Biochemist: The target is thioredoxin: MSEQIKHISDASFEQDVVKSDKPVLLDFWAEWCGPCKMIAPILDEVAKDYGDKLQIAKINVDENQATPAKFGVRGIPTLILFKNGAVAAQKVGALSKSQLTAFLDSHL

The starting minibinder is: QNPFRGMSEREKRDYIIRLLERLARRVRRNGGSSRELEEMERRILRDLYEMIFDDQEFAREIYRRMKELIREYRRSQ

This is the structural model for those sequences.
């Protein structure tokens, strides 16, 4: 179990993402989403690899509807990278670890 | 490694709807134990996960209906 990944909500989004002192990679997921489950271990690995450079967070779209709507999230998994409280980049769909690393390195 | 790989989208929809209808019937009769309903819920979630629907809104709706049925059961206890 990775203790580096935060499970956030609509209520905590402002504090956990907007007010974060470091970049946040936010994963939009649901229990019914097979591809979401496929990328979970990759996110665990990336959290370890990037350490203090990045905070990974997850938001369940069935329990939290406001944040997905705000950012126009229509398909899952969706990964949105926030820097200084603003959207820096996003990716829709499951990624391999190398694809995720390339994405992060391009935008961090 | 997906056991549903050979099924068309229509076949997958039909299959999961039948599971949901079975759950609905059990809840309406107020039959079965909490354990039986939990087993049916786990089966539907696992199959939703493994079937991987092209139409994610359909998959989400099945999930929402399943959770509603479980809530109805719990309210009737």
């Amino acid at each position: 179990m990775s203790e580096q990944i935060k499970h956030i909500s609509d209520a905590s989004f402002e504090q956990d993402v907007v007010k974060s002192d470091k970049p946040v990679l936010l994963d939009f997921w649901a229990e019914w989403c097979g591809p979401c489950k496929m990328i979970a271990p990759i996110l665990d690995e990336v959290a370890k690899d990037y350490g203090d450079k990045l905070q990974i967070a997850k938001i369940n779209v069935d329990e939290n509807q406001a944040t997905p709507a705000k950012f126009g999230v229509r398909g899952i998994p969706t990964l949105i990278l926030f820097k200084n409280g603003a959207v820096a980049a996003q990716k829709v769909g499951a990624l391999s670890k190398s694809q995720l690393t390339a994405f992060l390195d391009s935008h961090l | 490694q997906n056991p549903f790989r050979g099924m068309s989208e229509r076949e997958k929809r039909d299959y999961i709807i039948r599971l949901l209808e079975r759950l609905a019937r059990r809840v309406r009769r107020n039959g079965g134990s909490s354990r039986e309903l939990e087993e049916m819920e786990r089966r539907i979630l696992r199959d939703l996960y493994e079937m991987i629907f092209d139409d994610q809104e359909f998959a989400r709706e099945i999930y929402r209906r399943m959770k509603e049925l479980i809530r109805e059961y719990r309210r009737s206890q």

Structural biologist: Every structure here, and every gain, loss or tie in binding, is a computational estimate rather than a measurement.

Biochemist: Should the binder's L48G variant bind worse than the starting design?

Structural biologist: Yes, it is predicted to bind worse. L48, in the binder's second helix, rests against the target's W32. Glycine has no side chain to cover that ring and tends to loosen helices, which may be why no reliable binding arrangement emerges.

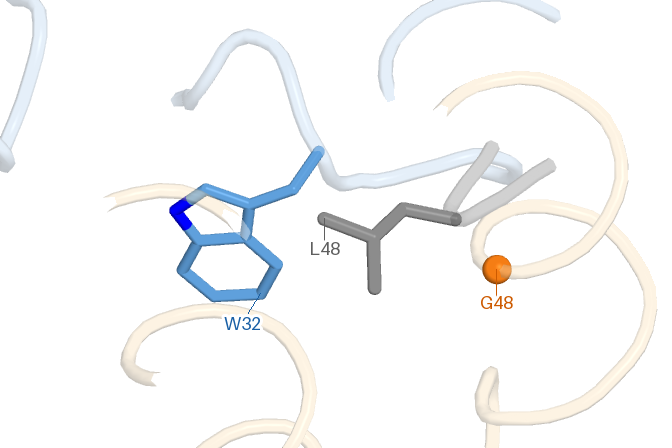
L48G beside the target's W32, with the old side chain gray, the new residue orange and target residues blue. Only one of the repeated predictions is pictured each time, with dashes for its possible hydrogen bonds; only those that persist from model to model count as bonds in the text.

Biochemist: True or false: A59V with R60L would outperform the starting design.

Structural biologist: False, it is predicted to underperform. Both third-helix residues touch the target's W32, and R60 forms a salt bridge with its D62. Valine adds bulk and leucine removes the charge, but the variant's placement is too uncertain to blame either.

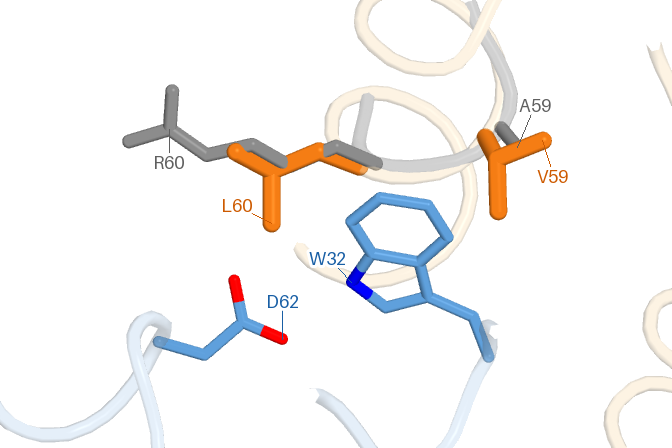
A59V and R60L laid onto the earlier pose, near target W32 and D62.

Biochemist: What do L37I and Y49Q together do to complex formation?

Structural biologist: It is predicted to be strongly favoured, making this the best design so far. In the second helix, position 37 makes no lasting target contact with either residue. Y49 lies against the target's G34 and K37; glutamine keeps those contacts, adds W32 and hydrogen-bonds to the backbone of E31. The binder's L45 also meets E31, while its Y63 loses a hydrogen bond there. The slimmer, flexible amide plausibly fits better, though neither change is tried alone.

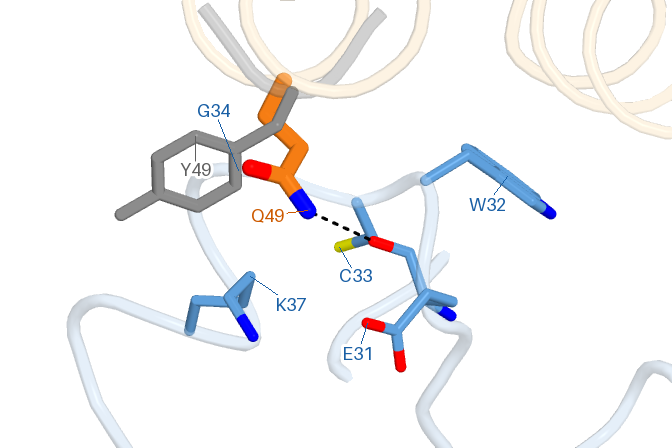
Y49Q with target E31, W32, C33, G34 and K37.

Biochemist: With both carried forward, what is the expected effect of L45I?

Structural biologist: It is expected to enhance binding, so it is kept too. Leucine and isoleucine both sit against the target's E31 from the second helix. The binder's Y63 regains its hydrogen bond to E31 and touches the target's D62, and Q49 now hydrogen-bonds to the target's K37. Perhaps the different branching lets the helices settle more snugly.

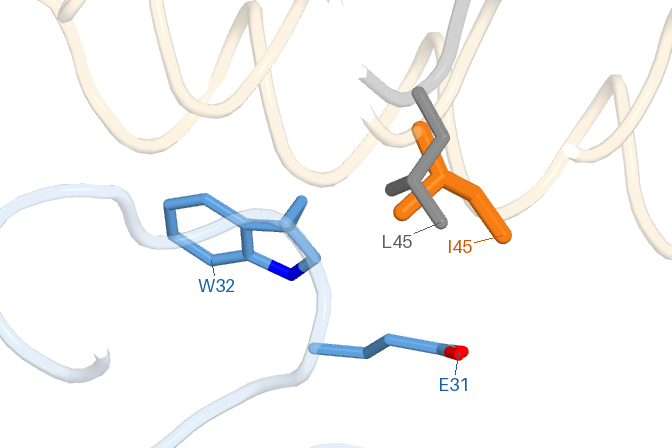
L45I beside target E31 and W32.

Biochemist: Does Q49H with Q56M improve or worsen binding?

Structural biologist: It greatly worsens predicted binding against the best design so far, leaving no dependable model of the complex. Q56, in the third helix, touches the target's W32 and I76 and hydrogen-bonds to the I76 backbone. Methionine lacks the amide for that bond, and histidine may not reproduce Q49's bonds to E31 and K37.

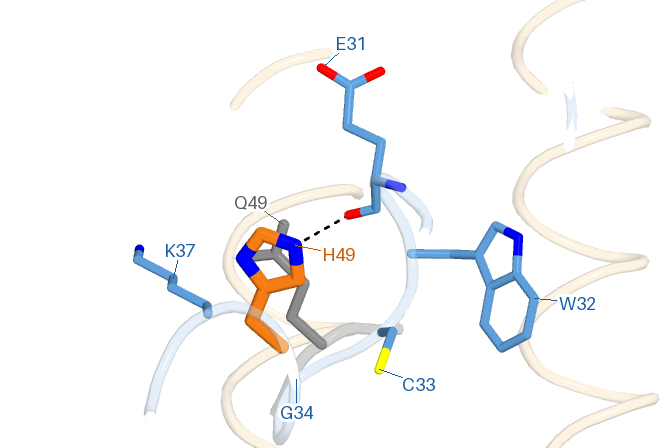
Q49H with target E31, W32, C33, G34 and K37.

Biochemist: Should Q56Y with Y63P go into affinity maturation?

Structural biologist: No, the pair is predicted to undermine binding severely, and its docking is uncertain. Tyrosine puts a large ring where Q56 meets the target's backbone. Proline removes Y63's contacts with the target's E31, W32 and D62, and may distort the third helix. Either could be responsible.

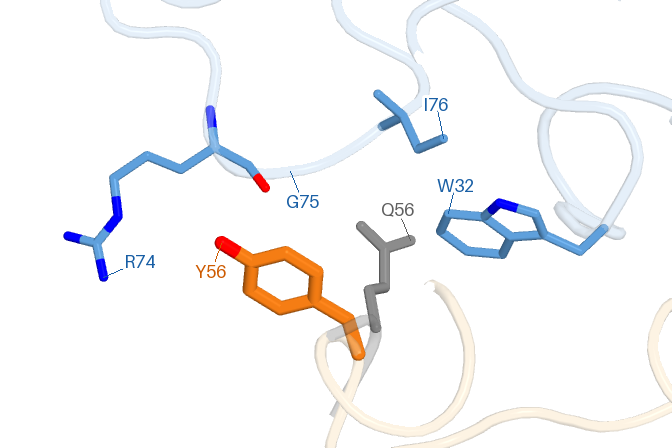
Q56Y laid onto the earlier pose, near target W32, R74, G75 and I76.

Biochemist: Should I45Y with Q56K bind worse than the best design so far?

Structural biologist: Yes, far worse by prediction, with no trustworthy placement. Tyrosine may be too large for I45's spot against the target's E31. Lysine can donate hydrogen bonds but, unlike Q56, cannot accept one, and it brings a charge close to the target's W32 and I76.

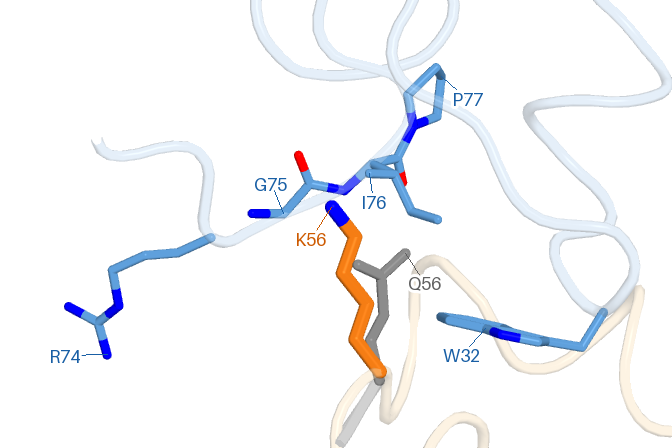
Q56K laid onto the earlier pose, near target W32, R74, G75, I76 and P77.

Biochemist: True or false: Q49A would outperform the best design so far.

Structural biologist: False, it is predicted to fall far short. Glutamine's hydrogen bonds to the target's E31 and K37 give way to a backbone-to-backbone bond with G34. The binder's F53 replaces I52 against the target's P35, Q56 picks up G75, and I45 leaves E31. These new contacts apparently cannot make up for glutamine's reach and polar tip.

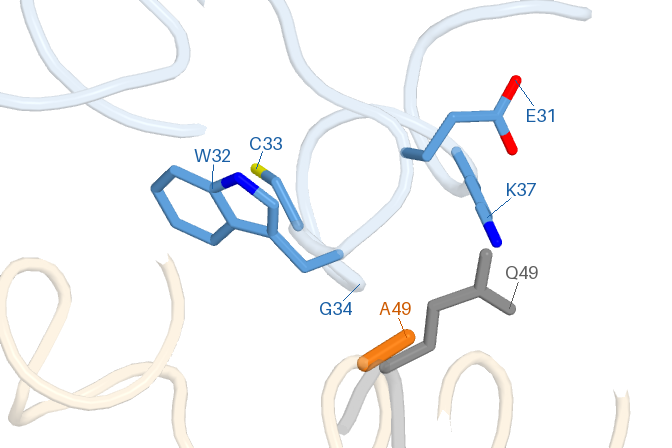
Q49A with target E31, W32, C33, G34 and K37.

Biochemist: How do R25E and I52P affect complex formation?

Structural biologist: It is predicted to be disfavoured. Position 25, in the first helix, stays clear of the target with either charge. I52, in the loop between the second and third helices, leans on the target's P35, and proline loses that hydrophobic contact. This is the likelier cause, though the charge reversal could act indirectly.

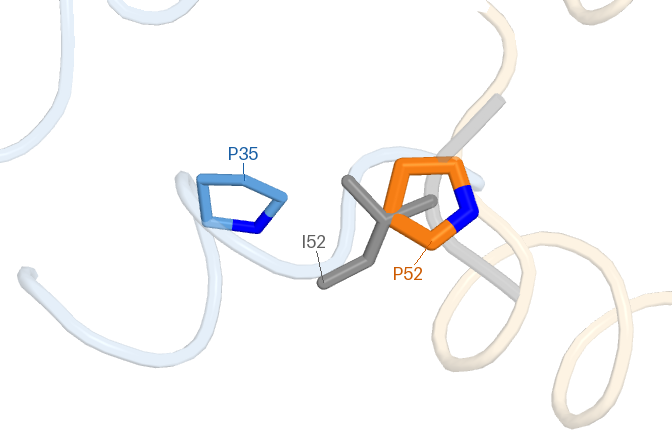
I52P beside target P35.

Biochemist: What is the expected effect of Q56R?

Structural biologist: It is expected to diminish binding sharply, and the binder finds no convincing position. This change stands alone, so Q56 itself matters. Its neutral amide probably has the right reach for the target's I76 backbone, whereas arginine is longer and brings positive charge near the target's R74.

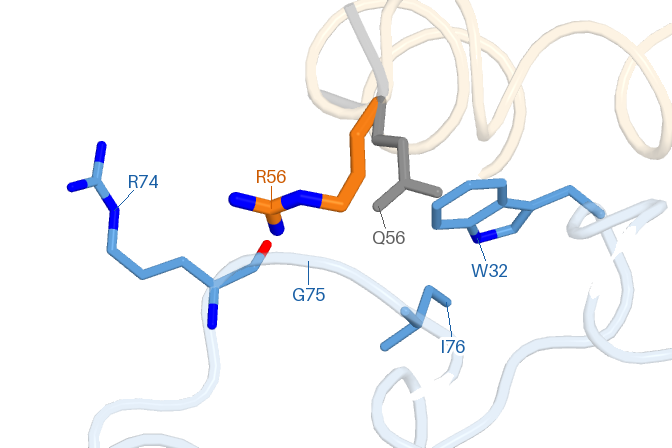
Q56R laid onto the earlier pose, near target W32, R74, G75 and I76.

Biochemist: Does Q49M with R60T improve or worsen binding?

Structural biologist: It worsens predicted binding considerably, and the complex is poorly defined. Methionine resembles glutamine in size but cannot replace its hydrogen bonds to the target's E31 and K37. In the best design so far, R60 lies along the target's W32 without the original salt bridge, and threonine may be too short to cover the ring.

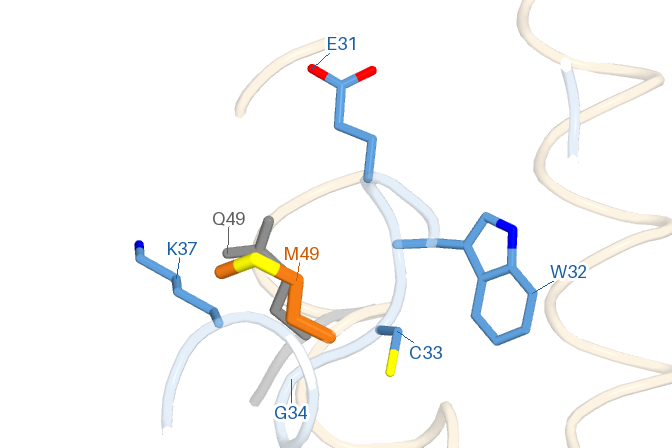
Q49M laid onto the earlier pose, near target E31, W32, C33, G34 and K37.

Biochemist: Should I52G with Q56H go into affinity maturation?

Structural biologist: No, the predictions show a large loss of binding. Glycine gives up the contact with the target's P35. Histidine still touches W32 but loses I76, backbone bond included, and the binder's Q49 lets go of K37. Several anchors go at once, so the blame cannot be divided.

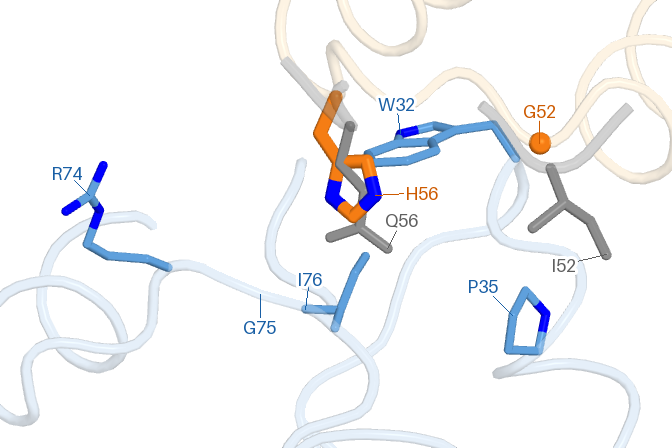
I52G and Q56H with target W32, P35, R74, G75 and I76.

Biochemist: Should L48Q bind worse than the best design so far?

Structural biologist: Yes, it is predicted to bind much worse. Glutamine still touches the target's W32, while the binder's Q49 loses its bond to K37. Together with L48G, this suggests that the ring needs a hydrophobic partner here, and that contact alone is not enough.

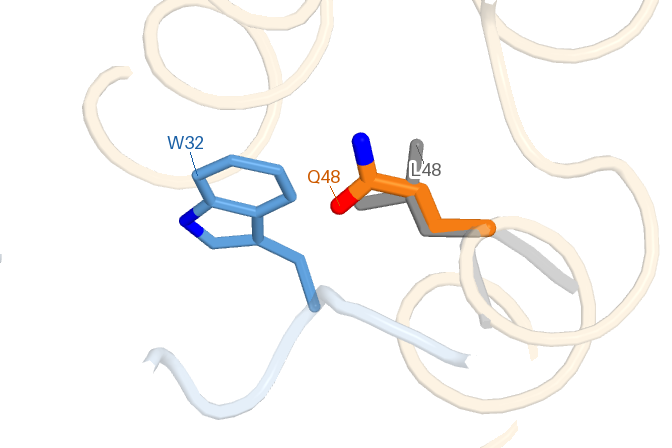
L48Q beside target W32.

Biochemist: True or false: R60Y would outperform the best design so far.

Structural biologist: False, its computed binding is far poorer. Tyrosine keeps the target's W32 and adds R74, G75 and I76, but the binder shifts. Its I45 moves from E31 to W32, its E57 meets R74, and its Y63 hydrogen-bonds to D62. Meanwhile Q49 loses G34 and the bond to K37. The rigid ring seems to gain contacts at the expense of a better fit.

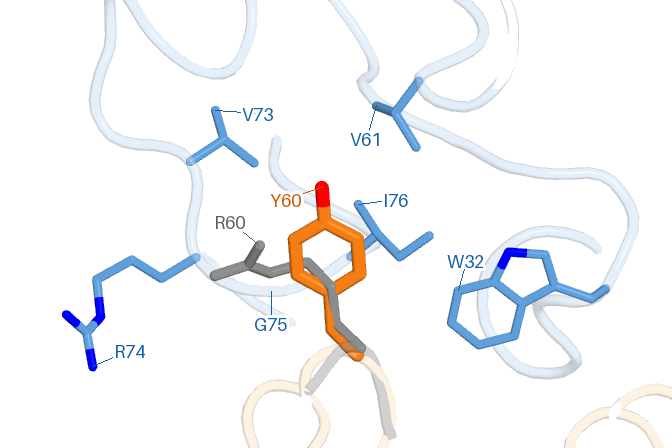
R60Y with the old binder laid onto the new pose, showing target W32, V61, V73, R74, G75 and I76.

Biochemist: What do Q49E and A59L do to complex formation?

Structural biologist: It is predicted to be heavily disfavoured, with no clear binding arrangement. Glutamate might pair with the target's K37, but it cannot donate a hydrogen bond to the E31 backbone and may be repelled by that acidic residue. Leucine could also crowd W32 where alanine fits.

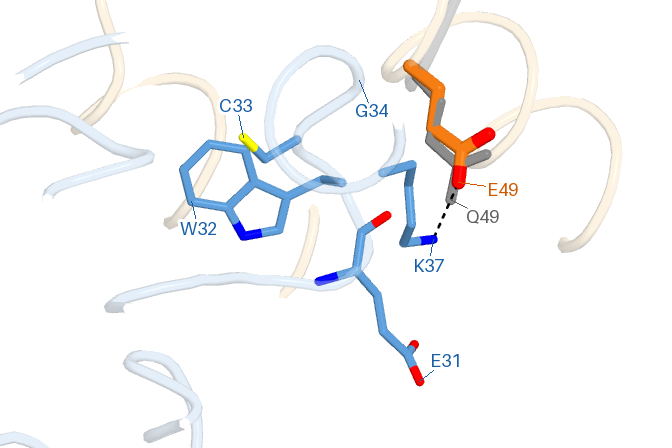
Q49E with target E31, W32, C33, G34 and K37.

Biochemist: What is the expected effect of Y63L?

Structural biologist: It is expected to diminish binding greatly, leaving the binder's position in doubt. Tyrosine spans the target's E31, W32 and D62 and hydrogen-bonds to E31. Leucine has neither the broad ring nor the hydroxyl, and probably suits this acidic patch poorly.

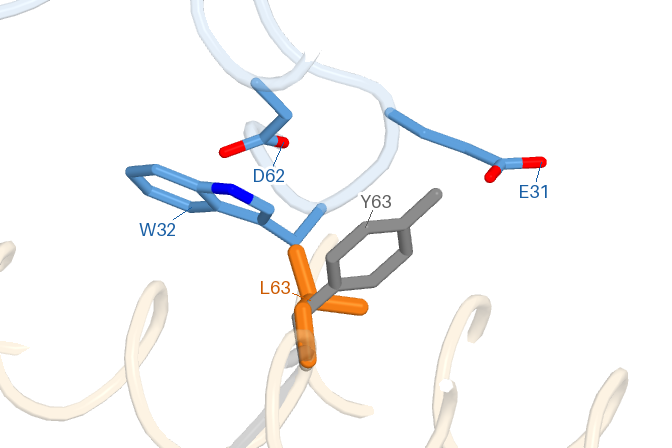
Y63L laid onto the earlier pose, near target E31, W32 and D62.

Biochemist: Does Q56M with A59Q improve or worsen binding?

Structural biologist: It worsens predicted binding by a wide margin. The binder docks differently, with M56 against the target's W32, V61, V73, R74 and I76. Q59 touches W32 and G75 and takes over the I76 backbone bond. Recovering that bond from another position apparently does not compensate for the original geometry.

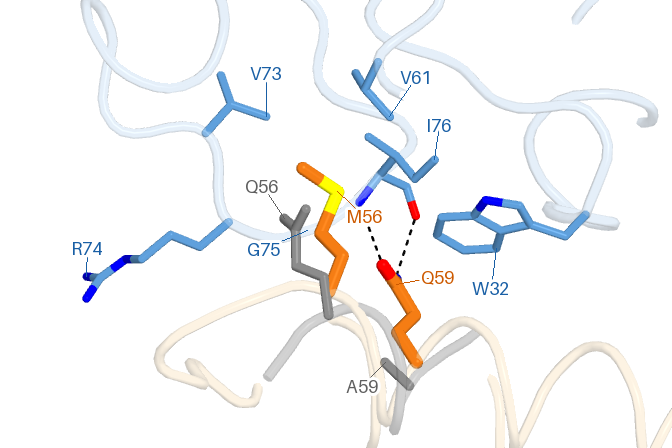
Q56M and A59Q with the old binder laid onto the new pose, showing target W32, V61, V73, R74, G75 and I76.

Biochemist: Which design is best overall?

Structural biologist: The one carrying L37I, Y49Q and L45I. It has a confidently modelled interface and is predicted to bind far better than the start.

Its sequence is: QNPFRGMSEREKRDYIIRLLERLARRVRRNGGSSREIEEMERRIIRDLQEMIFDDQEFAREIYRRMKELIREYRRSQ

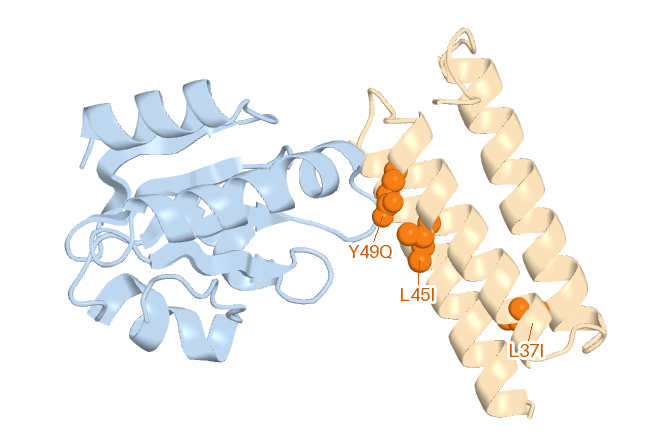
The final complex, with the target pale blue, the binder pale orange and the changed side chains as orange spheres.

Biochemist: What does this target want from a binder?

Structural biologist: The predictions favour surrounding the target's W32 with a hydrophobic L48, a small A59 and a long, flexible R60. They favour neutral glutamines at binder positions 49 and 56, the first bonding to the target's E31 backbone and K37, the second to its I76 backbone. Y63 supplies a ring and hydroxyl at E31, isoleucine beats leucine at 45, and I52 covers the target's P35. The evidence for A59 and I52 comes only from paired changes.

The predictions argue against replacing either glutamine, putting glycine or a polar residue at 48, or losing the tyrosine at 63. Avoid, too, added bulk that displaces the binder, even when it makes new contacts.